# Changing a Minibinder, Side Chain by Side Chain, Against a Thermoprotei Ferredoxin-Domain Protein

The target was a 4Fe-4S ferredoxin iron-sulfur binding domain protein from Thermoprotei.

Target sequence: MEPRAEATRCVHCGFCEMVCPTYRLYRMRHYGPRGRLHIIANSDGLLSGEAYRSVMTCLACGACDTQCPAGIKIAEVIRGFKAELVKRALR

Starting binder, a 92-residue minibinder: SKKVERILKVNKKIYKELLKEAKKKKASPKVIENVKLHIEDIESVLRLIRKYDSGKSKESIIKEIQEQIKLRSENSLDFMFDIILKIIFQNN

The structures and the binding outcomes here were all computed, the outcomes from how a structure prediction model scored the interface, and none were measured.

## Trial 1: p.Ile14Leu/p.Glu17Gln/p.Ala22Ile/p.Asn34His

Curator note: with p.Ile14Leu/p.Glu17Gln/p.Ala22Ile/p.Asn34His in place, the binder plausibly bound the target far worse, so the starting design remained the current lead. Three changes were in binder helix 1. Ile14 had packed against the target's Tyr52 and Arg53, Glu17 had formed a salt bridge with the target's Arg53, and Ala22 had made only slight contact with the target's Leu25. Asn34, in helix 2, had rested on the target's loop residue Leu59. The model could not place the altered binder with confidence, so there were no new contacts to read. Glutamine is uncharged and could not keep the salt bridge, which may have contributed, but four changes made together cannot be separated.

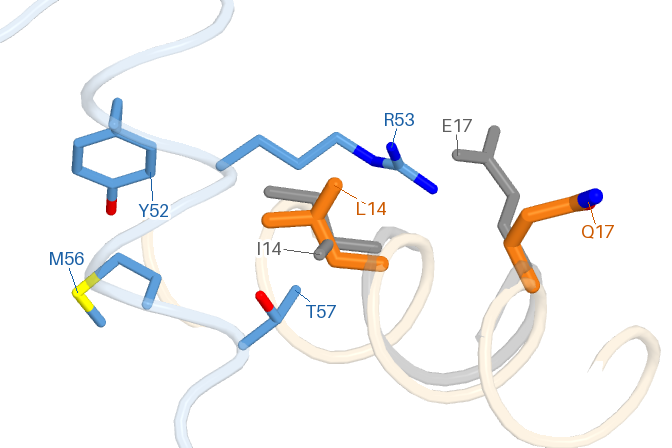
Close-up of p.Ile14Leu and p.Glu17Gln near target residues Tyr52, Arg53, Met56 and Thr57, with the old side chains in gray, the new ones in orange and the target's residues in blue. In every panel, a dashed line is a polar contact in that particular model; only those that persist from model to model count as bonds in the text.

## Trial 2: p.Glu21Asp

p.Glu21Asp was predicted to improve binding, and it was carried forward. Residue 21 was in binder helix 1, where Glu21 had packed against the target's Tyr26. Asp21 kept that packing and added a hydrogen bond to the same tyrosine. The negative charge was unchanged and the side chain was one carbon shorter, so the likely benefit was a better fit beside Tyr26. As the only change made, it can take the credit for the predicted gain.

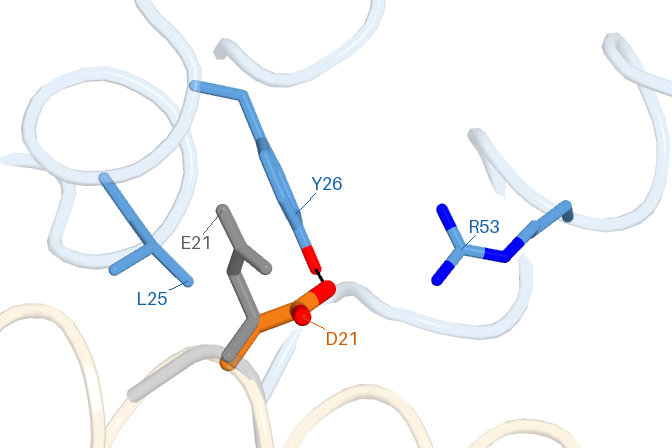
Close-up of p.Glu21Asp near target residues Leu25, Tyr26 and Arg53.

## Trial 3: p.Lys3Gln/p.Tyr15Trp/p.Val35Leu

p.Lys3Gln/p.Tyr15Trp/p.Val35Leu binding outlook: likely strongly negative, and the current lead stayed as it was. In helix 1, the side chain of Lys3 had hydrogen-bonded to the backbone of the target's Arg91, and that of Tyr15 to the backbone of the target's Met56. Val35, in helix 2, had packed on the target's Leu59. With all three replaced, the model gave no trustworthy placement, so the fate of each contact is unknown. Tryptophan is bulkier than tyrosine and may have crowded the site, though the blame could equally lie with either of the other changes.

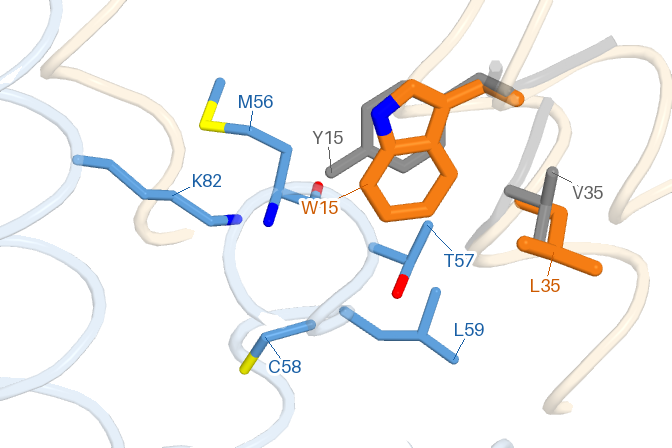
Close-up of p.Tyr15Trp and p.Val35Leu near target residues Met56, Thr57, Cys58, Leu59 and Lys82.

## Trial 4: p.Val4Ile/p.Asn34Arg/p.Asp78Asn

Predicted binding strength for the p.Val4Ile/p.Asn34Arg/p.Asp78Asn variant seemed higher than for the current lead, and all three changes were carried forward. Position 4, in helix 1, packed on the target's Leu90 both before and after. In helix 2, Asn34 had only packed on the target's Leu59. Arg34 kept that contact, added packing on Cys61, and hydrogen-bonded to the backbone of Leu59 and Ala60. In helix 4, Asp78 had formed a salt bridge with the target's Arg79, while Asn78 had no lasting contact. Arginine's longer, polar side chain probably suited the exposed loop backbone, but the gain belonged to the set.

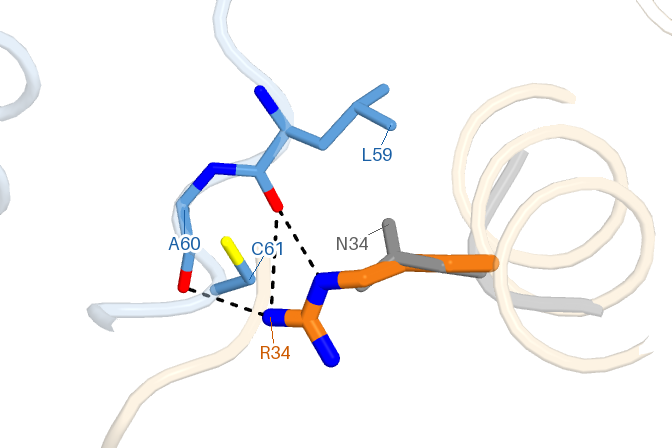
Close-up of p.Asn34Arg near target residues Leu59, Ala60 and Cys61.

## Trial 5: p.Leu18Ser/p.Lys25Leu/p.Arg34Asp

With p.Leu18Ser/p.Lys25Leu/p.Arg34Asp in place, predicted binding fell sharply, and the current lead was kept. Leu18, in helix 1, had packed among the target's Thr22, Tyr26 and Thr57. Lys25, further along that helix, had packed on the target's Leu25 and hydrogen-bonded to its backbone. Arg34 had held the Leu59 to Cys61 loop as described in the previous trial. No reliable placement came back for the variant. Serine is small and polar, so it probably could not replace leucine's greasy contact, but the three effects cannot be told apart.

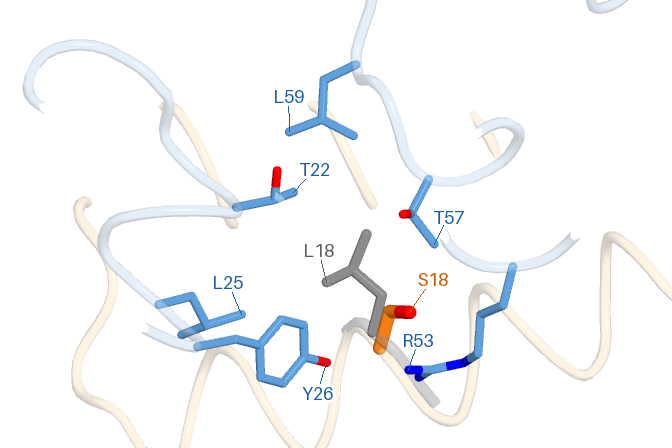
Close-up of p.Leu18Ser, with the variant laid onto the earlier design's pose, near target residues Thr22, Leu25, Tyr26, Arg53, Thr57 and Leu59.

## Trial 6: p.Tyr15Ala/p.Glu43Asp/p.Glu74Asp/p.Lys86Asp

Curator note: with p.Tyr15Ala/p.Glu43Asp/p.Glu74Asp/p.Lys86Asp in place, the binder plausibly bound the target better, and the set was carried forward. In helix 1, Tyr15 had packed on the target's Met56 and hydrogen-bonded to Lys82 and to the backbone of Met56 and Cys58. Ala15 gave all of that up. Positions 43 and 74 had no lasting target contact in either version. In helix 4, residue 86 had only a slight contact with the target's Lys87, before and after.

Elsewhere, the binder's Asn11 began packing on Met56, Lys25 on Tyr26 and Met80 on Val86. Ile7 lost its packing on Ala89 and Leu90, and Lys25 lost its hydrogen bond to the backbone of Leu25. Replacing a positive charge near Lys87 with a negative one may have helped, but no single change can be credited.

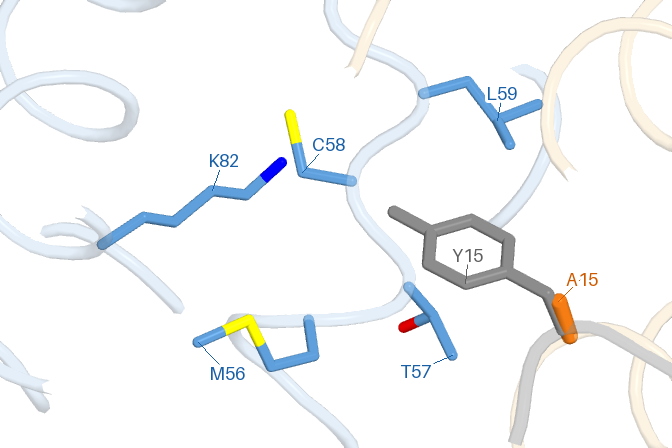
Close-up of p.Tyr15Ala near target residues Met56, Thr57, Cys58, Leu59 and Lys82.

## Trial 7: p.Lys3Met/p.Ile4Tyr/p.Val10Glu/p.Ile14Tyr

p.Lys3Met/p.Ile4Tyr/p.Val10Glu/p.Ile14Tyr was predicted to have about no effect on binding, and the current lead stayed. All four positions were in helix 1. Lys3 had packed on the target's Leu90, while Met3 made slight contact with Ala89. Ile4 had also packed on Leu90, whereas Tyr4 packed on Val86. Residue 10 stayed at the fringe of Tyr52, and residue 14 packed on Tyr52 and Arg53 in both versions. The binder's Asn11 lost its hydrogen bond to Tyr52, while Phe79 gained packing on Val86. Tyrosine is large and partly greasy, which may be why it could replace isoleucine at position 14.

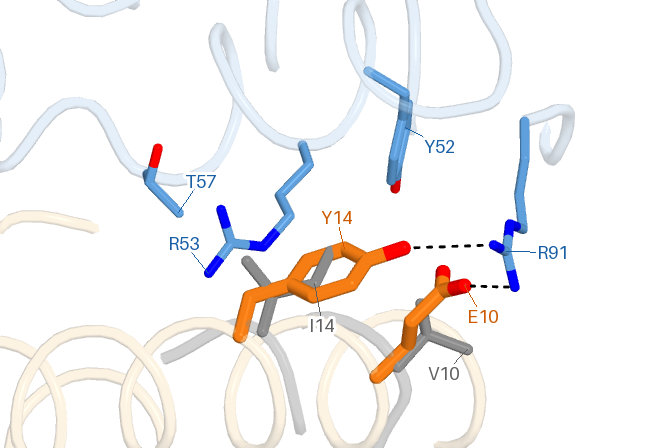
Close-up of p.Ile14Tyr and p.Val10Glu near target residues Tyr52, Arg53, Thr57 and Arg91.

## Trial 8: p.Ala22Leu/p.Val35Ala/p.Phe79Trp

p.Ala22Leu/p.Val35Ala/p.Phe79Trp binding outlook: likely negative, so the current lead was unchanged. In helix 1, residue 22 packed on the target's Leu25 before and after. In helix 2, Val35 had packed on Leu59, but Ala35 scarcely reached it. In helix 4, Phe79 had packed on the target's Arg79, Lys82 and Ala83, and Trp79 added Val86. Meanwhile Lys25 lost Tyr26, Met80 lost Val86, and the binder's Ile83 lost the target's Ala83. Alanine's smaller greasy surface may have cost something at Leu59, but the trial did not isolate it.

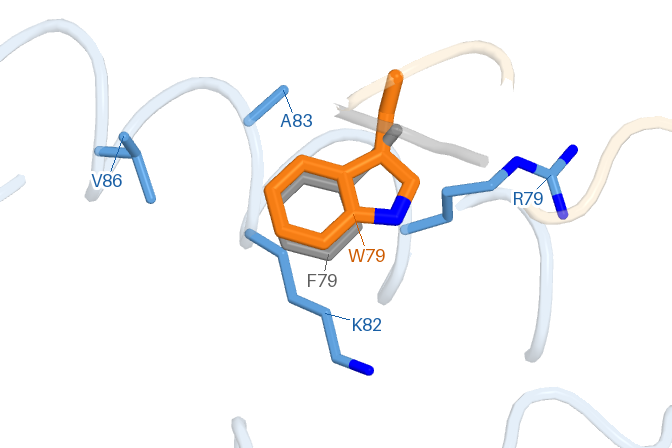
Close-up of p.Phe79Trp near target residues Arg79, Lys82, Ala83 and Val86.

## Trial 9: p.Ile7Met/p.Ile14Ala/p.Glu17Ser/p.Met80Trp

Predicted binding strength for the p.Ile7Met/p.Ile14Ala/p.Glu17Ser/p.Met80Trp variant seemed far lower than for the current lead, which was retained. In helix 1, Ile7 had packed on the target's Val86, and Met7 added Ala89. Ile14 had packed on Tyr52 and Arg53, while Ala14 only grazed Arg53. Glu17's salt bridge with Arg53 became a hydrogen bond from Ser17. In helix 4, residue 80 packed on Val86 in both versions. Serine carries no charge to pair with Arg53, a plausible part of the loss, although the four changes remained entangled.

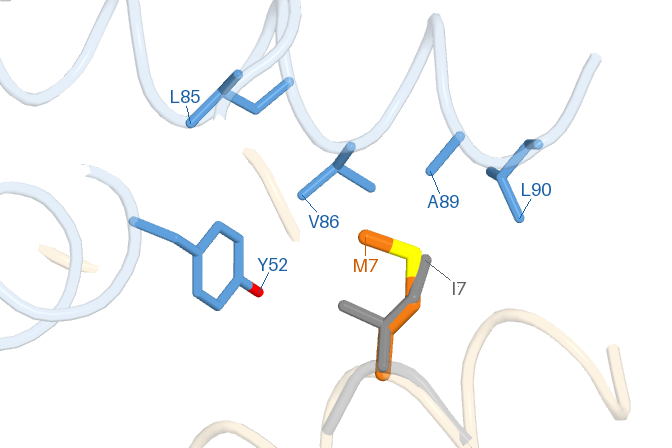
Close-up of p.Ile7Met near target residues Tyr52, Leu85, Val86, Ala89 and Leu90.

## Trial 10: p.Asp82Glu

With p.Asp82Glu in place, predicted binding stayed about level, and the change was not carried forward. Residue 82 was in helix 4, where Asp82 had made only slight contact with the target's Arg79. Glu82, longer but equally charged, formed a salt bridge with it. Either acid suited a positively charged neighbor, and the closer pairing apparently added little here.

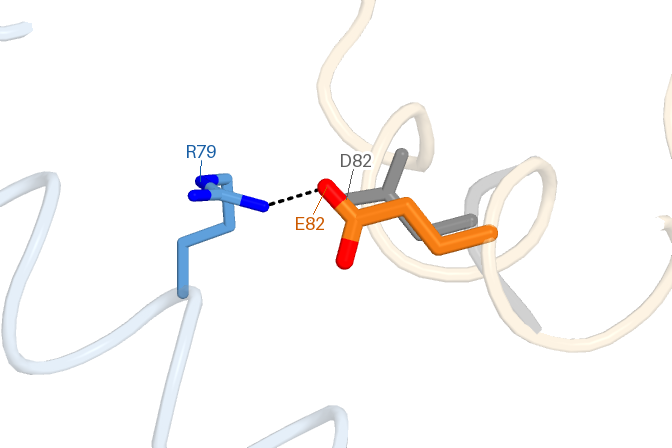
Close-up of p.Asp82Glu near target residue Arg79.

## Trial 11: p.Leu85Glu

Curator note: with p.Leu85Glu in place, the binder plausibly bound the target about the same, and the current lead stayed. Position 85 was in helix 4 but had no lasting target contact with either side chain. Swapping a greasy residue for a charged one therefore altered nothing at the interface, which fits the flat result.

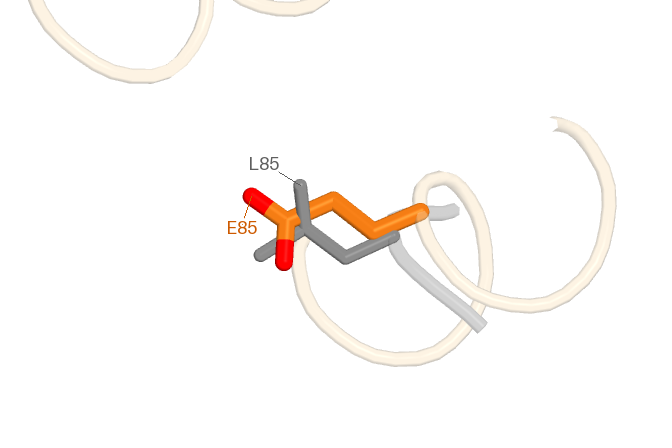
Close-up of p.Leu85Glu, with no target residue close enough to be drawn.

## Trial 12: p.Val35Ala/p.Ile69Arg/p.Phe79Trp

p.Val35Ala/p.Ile69Arg/p.Phe79Trp was predicted to weaken binding, and the current lead was kept. Ala35 again made only slight contact with the target's Leu59, where Val35 had packed. Trp79 again covered Val86 as well as Arg79, Lys82 and Ala83. Residue 69, in helix 3, had no lasting target contact before or after. Leu18 swapped Thr57 for Leu59, and Lys25 lost Tyr26. Alanine's reduced greasy surface again offers a possible reason, but Trp79 was present too, so neither can be blamed alone.

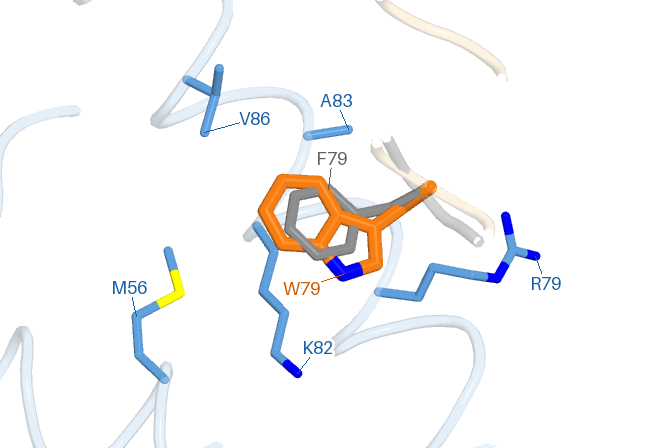
Close-up of p.Phe79Trp near target residues Met56, Arg79, Lys82, Ala83 and Val86.

## Trial 13: p.Ile83Val

p.Ile83Val binding outlook: likely positive, and the change was carried forward. The binder's residue 83, in helix 4, packed on the target's Ala83, Val86 and Lys87 in both versions. Nearby, Asp86 began packing on Lys87. Valine is greasy like isoleucine but one carbon smaller, so it may have fitted slightly better. The nearly unchanged contacts do not fully explain the predicted gain, though it did come from this change alone.

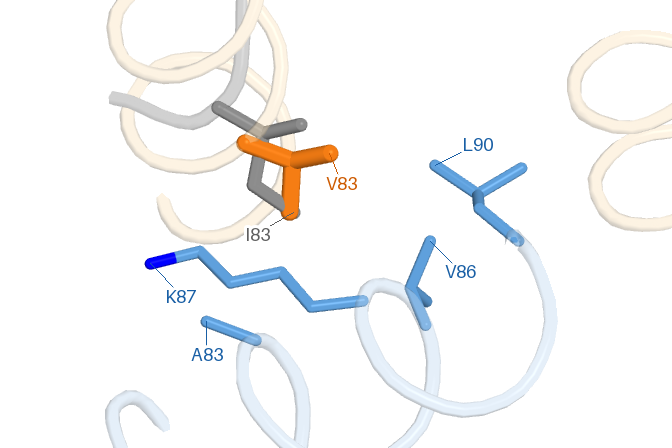
Close-up of p.Ile83Val near target residues Ala83, Val86, Lys87 and Leu90.

## Trial 14: p.His38Gln

Predicted binding strength for the p.His38Gln variant seemed far lower than for the current lead, so His38 was kept. In helix 2, His38 had packed on the target's Leu59. Gln38 instead hydrogen-bonded to the backbone of Met56, and Lys25 lost its packing on Tyr26. Glutamine has no aromatic ring to lay against Leu59, and the new hydrogen bond evidently did not make up for that in the model.

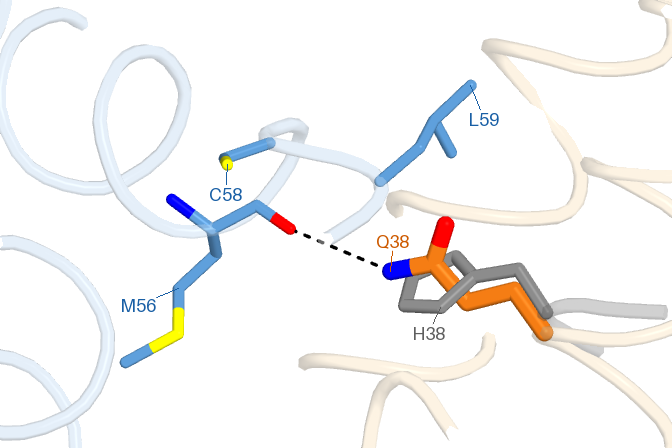
Close-up of p.His38Gln near target residues Met56, Cys58 and Leu59.

## Trial 15: p.Ala22Leu/p.Lys63Arg/p.Phe79Trp

With p.Ala22Leu/p.Lys63Arg/p.Phe79Trp in place, predicted binding fell sharply, and the current lead stood. Residue 22 still packed on the target's Leu25, and residue 63, in helix 3, had no lasting target contact in either form. Trp79 once more added Val86 to phenylalanine's contacts. However, Asp82 lost its salt bridge with Arg79, Val83 lost Val86, and Lys25 lost Tyr26. The larger tryptophan may have disturbed its neighbors, but Leu22 could have contributed as well.

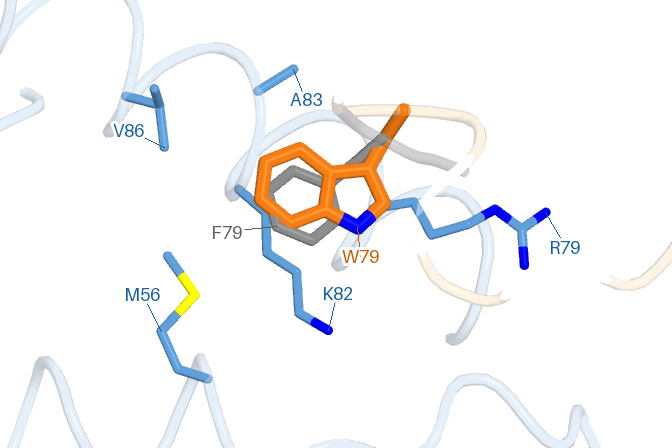
Close-up of p.Phe79Trp near target residues Met56, Arg79, Lys82, Ala83 and Val86.

## Trial 16: p.Phe79Asn

Curator note: with p.Phe79Asn in place, the binder plausibly bound the target worse, and Phe79 was retained. Asn79 packed on the target's Arg79 and hydrogen-bonded to it, but lost Lys82 and Ala83. Asp82's salt bridge with Arg79 and Val83's packing on Val86 also disappeared, while Lys3 gained a hydrogen bond to the backbone of Ala89. Asparagine is small and polar, so it probably could not supply the broad greasy contact of phenylalanine.

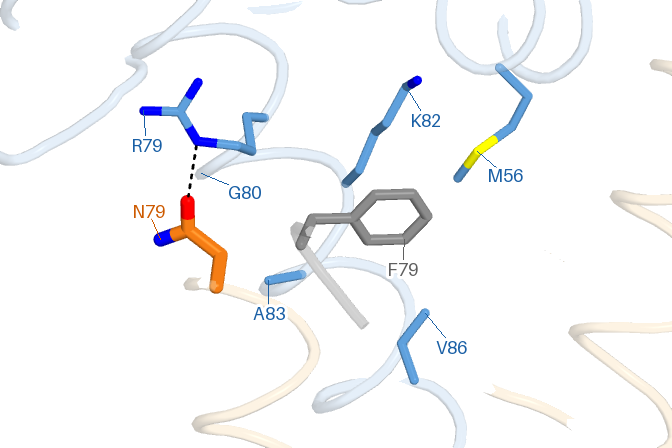
Close-up of p.Phe79Asn near target residues Met56, Arg79, Gly80, Lys82, Ala83 and Val86.

## The final design

The best design overall was the one reached with p.Ile83Val, and its predicted binding was far better than the start's. It combined p.Val4Ile, p.Tyr15Ala, p.Glu21Asp, p.Asn34Arg, p.Glu43Asp, p.Glu74Asp, p.Asp78Asn, p.Ile83Val and p.Lys86Asp.

Final binder: SKKIERILKVNKKIAKELLKDAKKKKASPKVIERVKLHIEDIDSVLRLIRKYDSGKSKESIIKEIQEQIKLRSDNSLNFMFDVILDIIFQNN

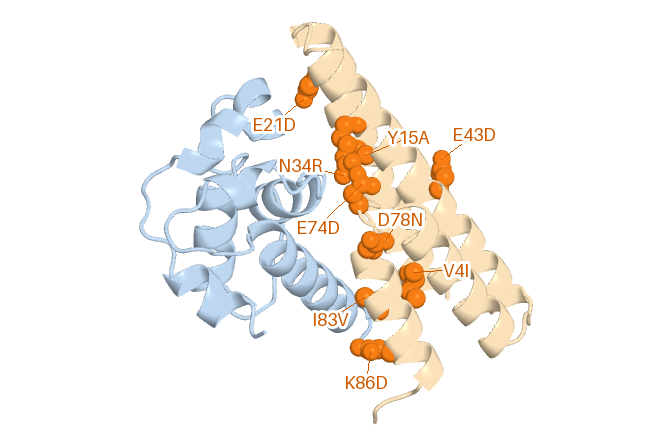
The whole final complex, with the target in pale blue, the binder in pale orange and the side chains that differ from the start as orange spheres.

## What this target wants from a binder

The predictions favored a binder whose helices 1, 2 and 4 carried the interface. On helix 1, positions 4, 7, 14 and 18 called for greasy side chains against the target's helices. Position 14 tolerated tyrosine within a neutral set, while alanine there appeared only in a set that did far worse. An acid at 17 matched the target's Arg53, and both uncharged replacements came in sets that fell sharply. Aspartate at 21 was the clearest gain on this helix, beside Tyr26. Tyr15 proved dispensable despite its many contacts.

On helix 2, His38 was worth keeping against Leu59. Arginine at 34 looked well suited to the nearby loop backbone, and valine at 35 seemed safer than alanine, though neither was tested alone.

On helix 4, the predictions favored phenylalanine at 79, valine at 83 and an acid at 82 near Arg79. Aspartate at 86 paired with Lys87 in the final model, but its own share of the gain is unknown. Asparagine at 79 was predicted to hurt by itself, and tryptophan there appeared only in sets that did worse.

The main things to avoid were small polar side chains where greasy contact was needed, and uncharged ones opposite Arg53. A new contact was also no guarantee of a better prediction, as Gln38 and Glu82 showed.